# Designing a minibinder for a DUF4375 protein

A tryptophan sits on a helix of our target, just ahead of a loop that offers both side chains and backbone to a partner. The target is a DUF4375 domain-containing protein from Alphaproteobacteria, and its partner here is a 68-residue minibinder. Every structure and effect on binding is a computed estimate, presumably reasonable but never measured.

Target sequence: MADPETNADDFLKDVIEPVLKDMAMDGAAAEKLLMMTACQESMGFRYRVQQGGPALSYFQVEPNTLNDLYENYLAFRPDMQALVDAYLPEELDRLEALETDDKYACAVARMIYWRVPEALPHVLDDEGLAAYAKKYWNTEQGAATAQKYLDDYRRYGPNPEPVGWA

Starting binder: MSFEEFIALKKELKEKYGVNLDPDVDLELAKEVAKEHKEKFALLMEGAIEYGDQDTLETVEEIIKALQ

The two are predicted to dock like this:
Amino acid sequence: MADPETNADDFLKDVIEPVLKDMAMDGAAAEKLLMMTACQESMGFRYRVQQGGPALSYFQVEPNTLNDLYENYLAFRPDMQALVDAYLPEELDRLEALETDDKYACAVARMIYWRVPEALPHVLDDEGLAAYAKKYWNTEQGAATAQKYLDDYRRYGPNPEPVGWA
Amino acid sequence: MSFEEFIALKKELKEKYGVNLDPDVDLELAKEVAKEHKEKFALLMEGAIEYGDQDTLETVEEIIKALQ
């Protein structure tokens, strides 16, 4: 198992917080949900790409999921597509950016959750957020349980949690 | 309304009036702001529906219910 490439505090401060604020899709619950997702999917930021798997980024977004987001959601919402595409470097295609650009991956991940027609649980509802990730993220990604999301968040997430989450 | 106008309205309520449009909302503050700015909250609801902003929609609905 590889050593972590980054840590939760840096990923939150340098990627999640600024991207979500820029998209005007921010909030403590959204930040924790994305952190919880990245922690479980990347086993604490150990990889963006698994051997034998097609999923990309610390969020483990599959190419088909990315294509579906653009073709079946963003294509009809040009203002919202522009929010994601602002993070797409001119020299990279979408899959290259998803693999290598954490901010683009974060914008994509946020939009995947935004597309879900259900409000987020409160930031202090860790079990609710884990169940939300299981219901809406893991259905696509396979075998993890809500408990697995919760356990991995507690293992790999920021400790102590940001003051602004209280 | 445009997406840009919707976002600007959300930003105004948060920054000018202190109203968070998410589960962390200060409901008592938001109620008082809504009494003075009913038209803004009607536009917020319209925009939240149009752009799929479930957190804003649920929060605005809670604020309006608390005023009744």

Residues belong to the binder unless identified as the target's. On helix 1, Phe3 rests against target Asp79, Met80 and Leu83, Ile7 and Lys10 meet target Ala24, and Lys14 pairs with target Asp26. Pro23 and Asp24 touch target His122. Tyr51 and Asp53 meet the target's tryptophan, Trp114, and helix 4 follows the target loop from Pro117 to Leu120.

Each step makes replacements in the baseline, the best design so far, and only improvements are carried forward.

## 1. Gln54Ala

Problem: Is binding to the target worse or better with Gln54Ala?

Solution: Neither; predicted binding is about unchanged. At the start of helix 4, alanine loses target Pro117 but still meets target Glu118 and Ala119, so glutamine's extra reach appears dispensable. The baseline keeps Gln54.

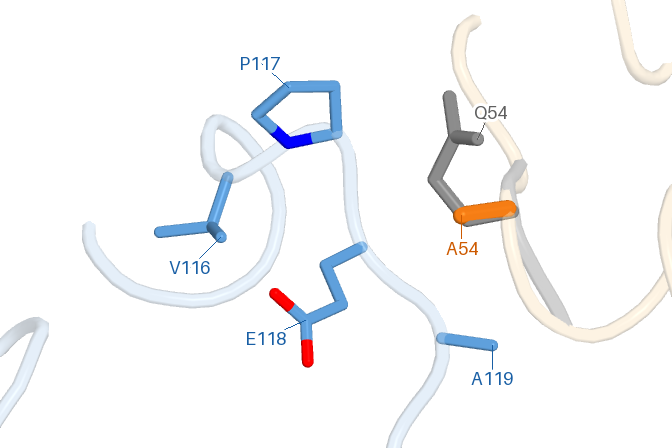
Gln54Ala beside target Val116 to Ala119, with the old side chain gray, the new one orange and target residues blue. Here and below, any dashes link polar atoms that lie close in one sampled model; the text follows the consensus of the predictions, so the two can differ.

## 2. Ile7Leu + Glu58Gln

Problem: Does Ile7Leu + Glu58Gln reduce how well the binder holds on?

Solution: No, the modelled hold is essentially unaffected. Leu7 keeps target Ala24 and adds target Leu83, while uncharged Gln58 still meets target Ala119. Lys11 also reaches target Ala24, and Tyr51 target Met80. Additional contacts need not improve a design.

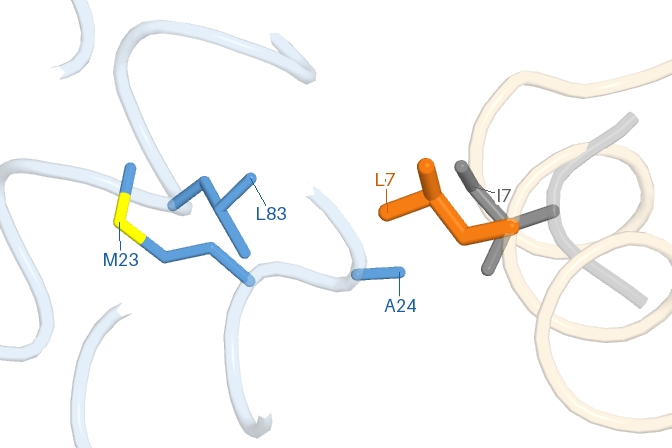
Ile7Leu beside target Met23, Ala24 and Leu83.

## 3. Asp55Glu

Problem: Should we expect Asp55Glu to boost binding?

Solution: Yes, a boost is predicted, and Glu55 joins the baseline. On helix 4, aspartate lies against target Ala119 and Leu120 and hydrogen-bonds to the latter's backbone. Glutamate, with the same charge on a longer arm, only grazes target Ala119. The contacts do not explain this gain.

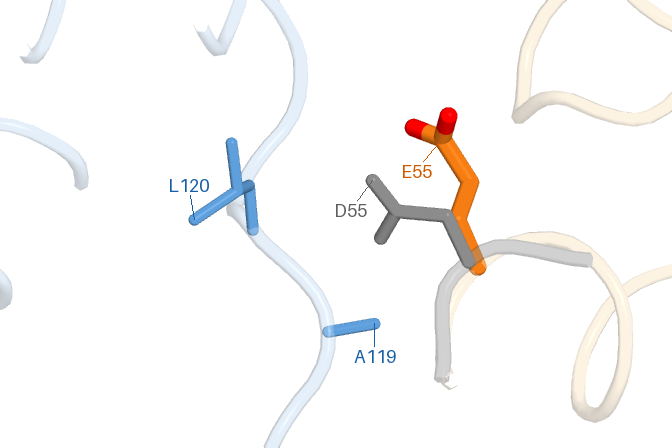
Asp55Glu beside target Ala119 and Leu120.

## 4. Gly52Leu

Problem: Does Gly52Leu do anything to binding at all?

Solution: Yes, it greatly weakens predicted binding. Gly52 brushes target Trp114 from the loop between helices 3 and 4, and with leucine the binder cannot be placed reliably. This turn may need glycine's small size or unusual backbone angles.

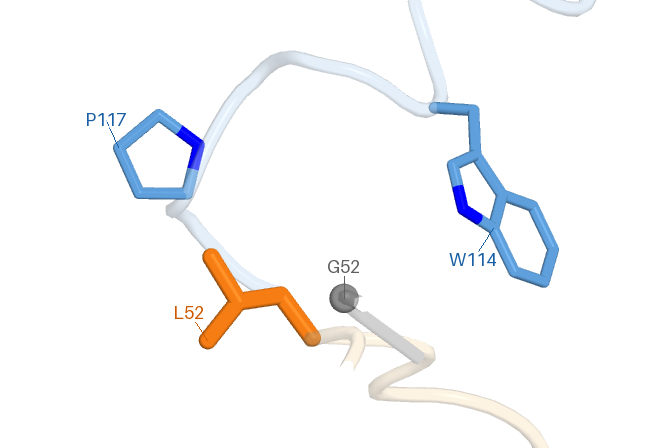
Gly52Leu near target Trp114 and Pro117.

## 5. Lys14Arg + Asp22Ser

Problem: Does Lys14Arg + Asp22Ser favor or disfavor binding?

Solution: It strongly disfavors computed binding, leaving no dependable bound arrangement. In this baseline neither Lys14 nor loop residue Asp22 steadily touches the target, so the contacts offer no explanation, and we cannot blame either replacement alone.

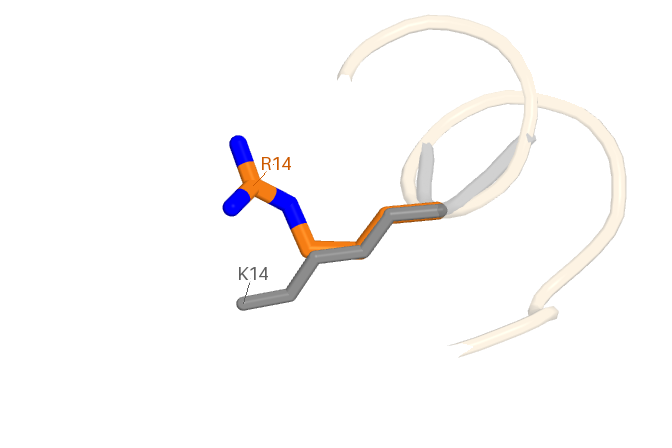
Lys14Arg, with the variant laid onto the earlier design's pose and no target residue close enough to draw.

## 6. Gln54Pro

Problem: Is binding better or worse with Gln54Pro?

Solution: Far worse, by prediction. Glutamine lies along target Pro117 to Ala119, whereas the proline variant has no clear docking position. Since alanine is tolerated, the likely trouble is proline's ring, which restricts the backbone and removes its amide hydrogen.

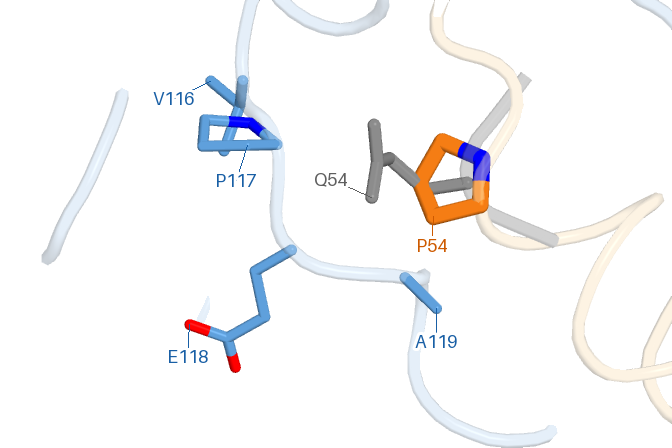
Gln54Pro beside target Val116 to Ala119.

## 7. Pro23Ala

Problem: May I ask whether Pro23Ala loosens the binder's hold?

Solution: Yes, the predicted hold is reduced. Loop residue 23 loses its contact with target His122, and a new hydrogen bond from Glu55 to the backbone of target Leu120 does not compensate. Proline plausibly both stiffens the loop and offers a surface for the histidine ring.

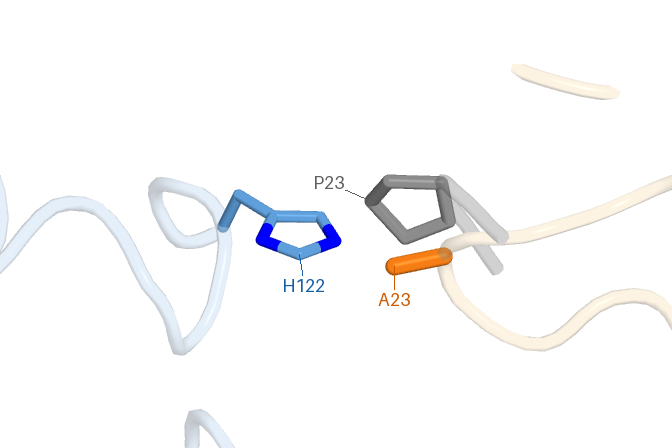
Pro23Ala beside target His122.

## 8. Phe3Tyr + Tyr51Met + Asp53His

Problem: Should we expect a boost from Phe3Tyr + Tyr51Met + Asp53His?

Solution: No, expect a steep decline, with the binder's placement uncertain. In the baseline, Phe3 meets target Met80 and Leu83, while Asp53 and the backbone of Tyr51 engage target Trp114. An added hydroxyl might suit that greasy patch poorly, but any of these replacements could be responsible.

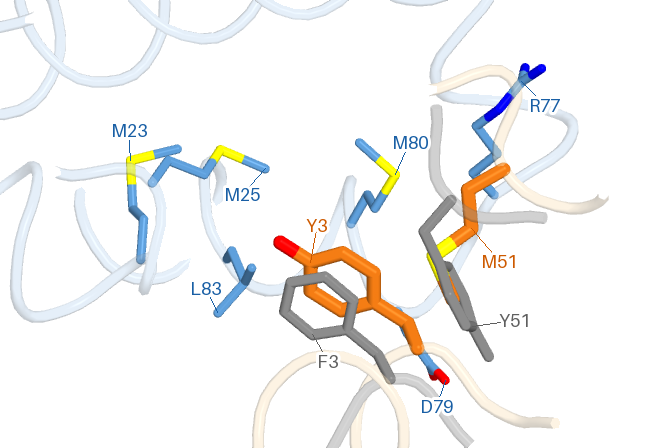
Phe3Tyr + Tyr51Met near target Met23, Met25, Asp79, Met80 and Leu83.

## 9. Lys14Arg + Thr56Gln

Problem: Does Lys14Arg + Thr56Gln affect binding at all?

Solution: Yes, it sharply weakens modelled binding. Neither helical position contacts the target steadily, before or after. Yet Pro23 loses target His122 and Glu58 loses target Ala119, suggesting an indirect disturbance.

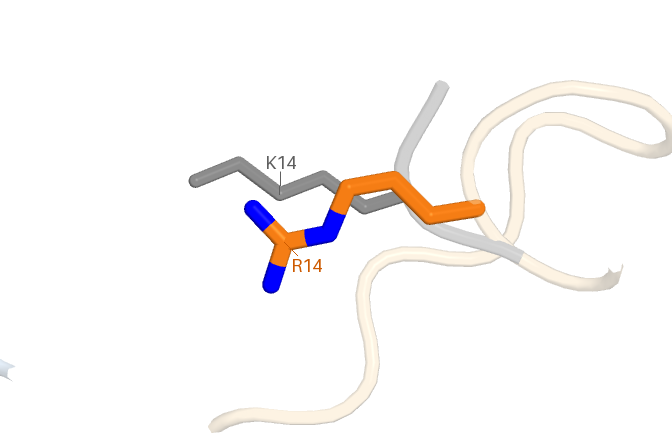
Lys14Arg, with no target residue near enough to draw.

## 10. Phe3Val + Gln54Arg

Problem: Would you say Phe3Val + Gln54Arg favors or disfavors binding?

Solution: It heavily disfavors predicted binding, and no convincing complex emerges. Valine may be too short for the target Met80 and Leu83 patch that phenylalanine covers, while arginine brings length and charge where glutamine meets target Pro117 to Ala119. Their effects cannot be separated.

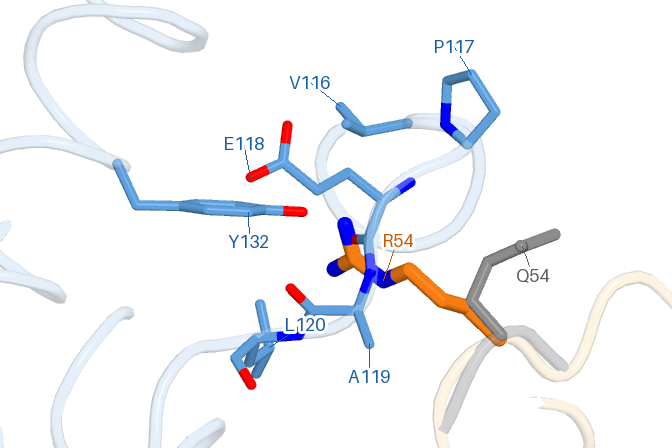
Gln54Arg, with the variant laid onto the earlier design's pose, near target Val116 to Leu120 and Tyr132.

## 11. Pro23Gln + Tyr51Ser + Asp53Phe

Problem: Is binding worse or better with Pro23Gln + Tyr51Ser + Asp53Phe?

Solution: Much worse in the model, with no trustworthy placement. The original residues meet target His122 and Trp114. Losing proline probably contributes, given step 7, though rearranging bulk beside the tryptophan may also matter.

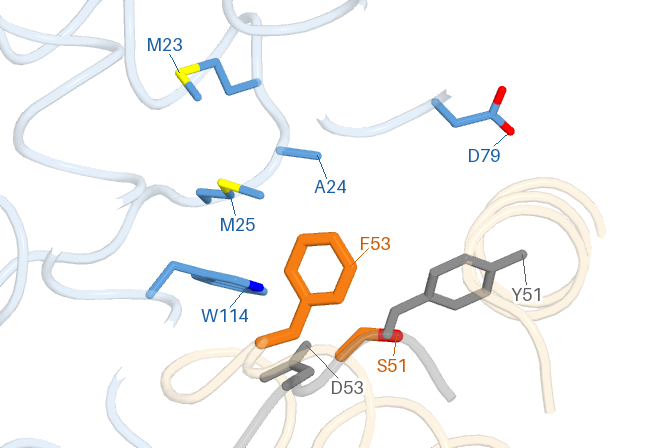
Tyr51Ser + Asp53Phe near target Met23 to Met25, Asp79 and Trp114.

## 12. Ile7Leu + Lys14Arg + Glu58Gln

Problem: Does Ile7Leu + Lys14Arg + Glu58Gln reduce the binder's grip?

Solution: Yes, the computed grip is greatly reduced. The binder shifts, Leu7 adds target Leu83, and Arg14 forms a salt bridge with target Asp26. Lys10 and Lys11 gain target Ala24, and Pro23's backbone bonds to target His122, but Gln58 now only skims target Ala119. These mostly attractive contacts leave the decline unexplained.

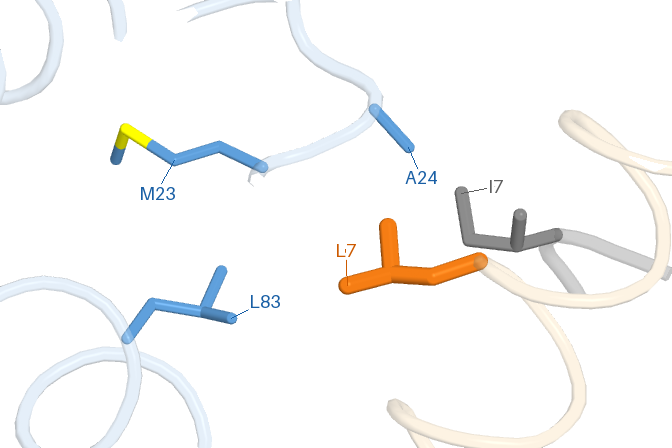
Ile7Leu near target Met23, Ala24 and Leu83.

## 13. Pro23Thr + Asp24Asn + Gly52Phe

Problem: Is Pro23Thr + Asp24Asn + Gly52Phe likely to boost binding?

Solution: No, expect a large decline and an unresolved binding position. Both partners of target His122 change, and a bulky ring replaces glycine beside target Trp114. This agrees with steps 4 and 7 without isolating a cause.

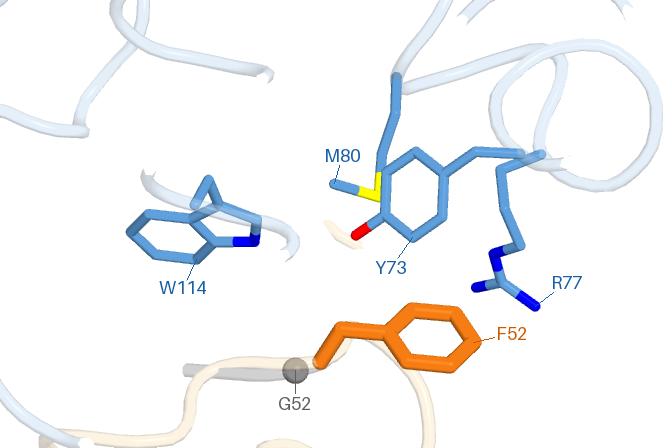
Gly52Phe near target Tyr73, Arg77, Met80 and Trp114.

## 14. Asp53Ala + Gln54Tyr + Glu58Ala

Problem: Does Asp53Ala + Gln54Tyr + Glu58Ala make any difference?

Solution: Yes, predicted binding weakens severely, and the new contacts cannot be read with confidence. The old side chains meet target Trp114 and Pro117 to Ala119. Trimming both acids or adding an aromatic ring could spoil that fit.

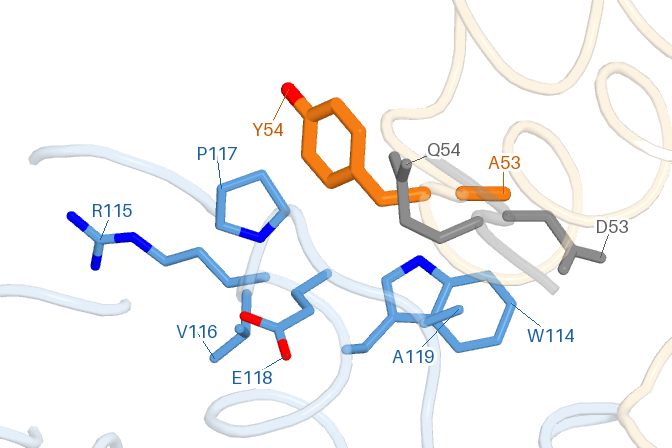
Asp53Ala + Gln54Tyr beside target Trp114 to Ala119.

## 15. Asp24Thr + Gln54Met

Problem: Does Asp24Thr + Gln54Met favor binding or disfavor it?

Solution: It does neither appreciably in the prediction, so the baseline stands. Thr24 exchanges aspartate's hydrogen bond to target His122 for simple packing. Methionine, flexible and similar in size to glutamine, keeps target Pro117 to Ala119, again suggesting that position 54 needs no side-chain amide.

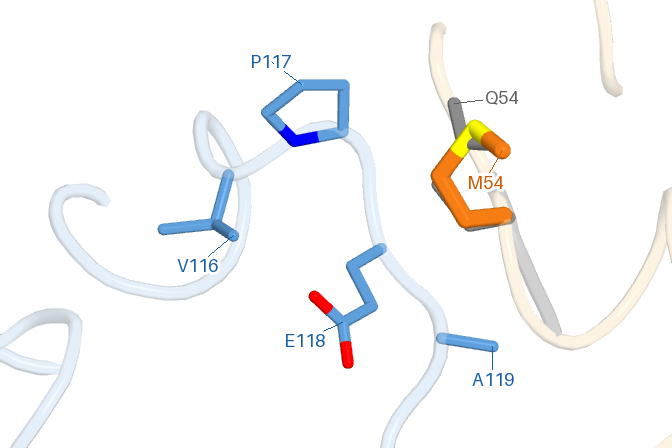
Gln54Met beside target Val116 to Ala119.

## 16. Leu29Phe + Ala42Ser + Glu58Lys

Problem: Is binding worse or better with Leu29Phe + Ala42Ser + Glu58Lys?

Solution: Better, as modelled, and all three enter the baseline. Positions 29 and 42, on helices 2 and 3, have no steady target contact before or after. Lys58 keeps target Ala119, and Glu55 gains a hydrogen bond to the backbone of target Leu120. A positive charge may suit this acidic target, but no step tests Lys58 alone.

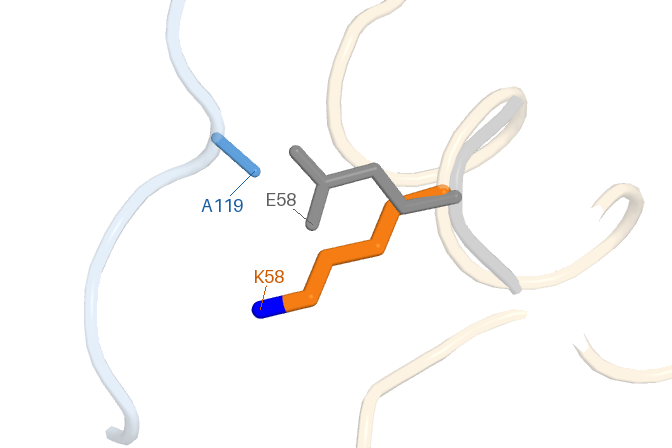
Glu58Lys beside target Ala119.

## 17. Lys14Arg + Ala34Ser

Problem: May I ask whether Lys14Arg + Ala34Ser reduces the hold?

Solution: No, the predicted hold becomes firmer, and both are kept. The binder shifts, and Arg14, unlike the lysine, lies against target Lys21, bonds to its backbone and forms a salt bridge with target Asp26. Lys10 and Lys11 gain bonds to the backbone of target Ala24 and Asp22, respectively. Meanwhile, target His122 loses Pro23's packing and Asp24's hydrogen bond, and Glu55 leaves target Ala119.

Arginine's broad charged tip can serve several partners, yet the same replacement accompanies large declines in steps 5, 9 and 12. Its value seems to depend on context, perhaps including Ser34 on helix 2, which has no steady target contact.

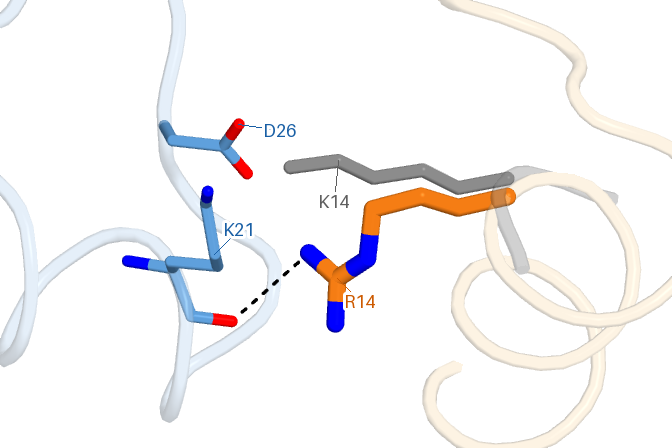
Lys14Arg beside target Lys21 and Asp26, with the old binder laid onto the new pose.

## 18. Asn20Val

Problem: Should we expect Asn20Val to boost binding?

Solution: No, expect a sharp decline. Neither side chain steadily touches the target, but the binder moves: Lys11 loses its bond to target Asp22's backbone and its contact with target Ala24, and Arg14 stops packing against target Lys21, although Glu55 regains target Ala119. Branched valine may resist a loop shape that asparagine allows.

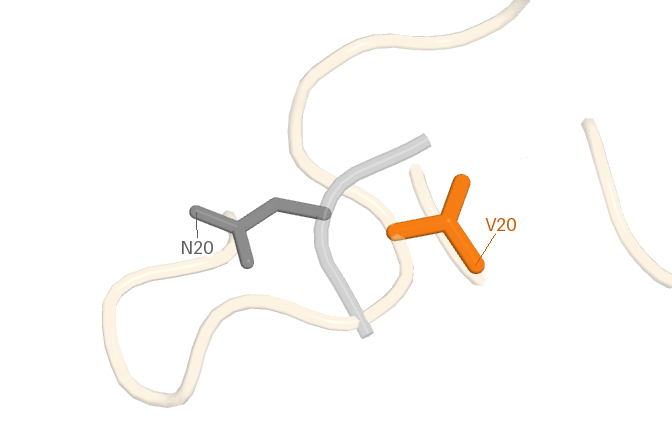
Asn20Val, with the old binder laid onto the new pose and no target residue close enough to draw.

## 19. Glu4Phe + Asp53Ala + Gln54Pro

Problem: Does Glu4Phe + Asp53Ala + Gln54Pro do anything to binding?

Solution: Yes, it greatly weakens computed binding. On helix 1, Phe4 meets target Asp79 and Ala82, where glutamate only grazes the former, and Ala53 retains target Trp114. However, Pro54 loses target Glu118, and Lys58 loses a hydrogen bond to the backbone of target Leu120. Step 6 makes proline the leading suspect.

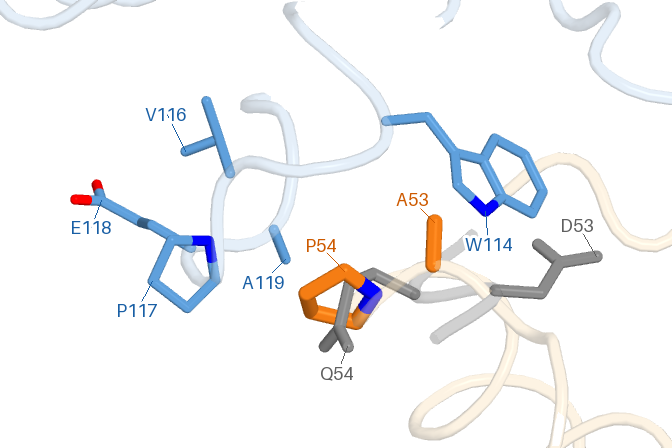
Asp53Ala + Gln54Pro beside target Trp114 and Val116 to Ala119.

## What does this target want from a binder?

The best design comes from step 17 and carries Lys14Arg + Leu29Phe + Ala34Ser + Ala42Ser + Asp55Glu + Glu58Lys. It is predicted to bind far better than the start, with a confidently modelled interface.

Final binder: MSFEEFIALKKELREKYGVNLDPDVDLEFAKEVSKEHKEKFSLLMEGAIEYGDQETLKTVEEIIKALQ

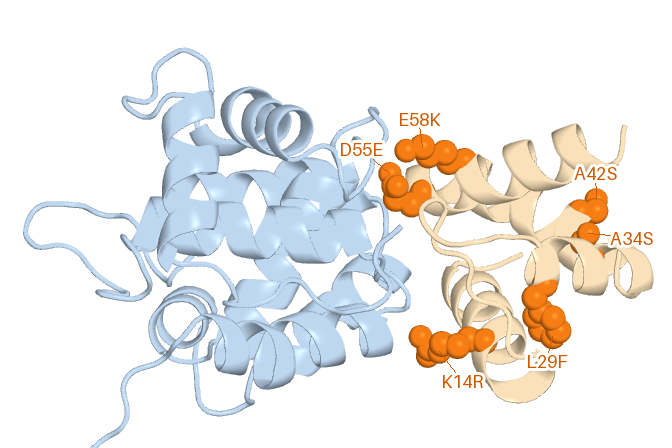
The final complex, with the target pale blue, the binder pale orange and side chains that differ from the start as orange spheres.

Along helix 1, the predictions favor hydrophobic side chains followed by positive ones. Phe3 covers target Met25, Asp79, Met80 and Leu83, and Ile7 meets target Ala24. Lys10, Lys11 and Arg14 bond to target backbone, and the latter two pair with target Asp22 and Asp26, although arginine is favored only alongside the other retained replacements. In the following loop, the binder's short, polar Asp22 and Asp24 bond to the backbone of target Ala28 and Val123.

Around target Trp114, the favored arrangement keeps Tyr51's backbone hydrogen bond, glycine at 52 and Asp53's packing. Position 54 accepts glutamine, alanine or methionine, while the long, charged Glu55 and Lys58 reach the backbone of target Leu120.

The predictions argue against bulk at 52, proline at 54 and valine at 20, and, in the setting tested, against replacing Pro23. All lie in or beside loops, so the models appear to favor preserving the turns that position the contacting side chains.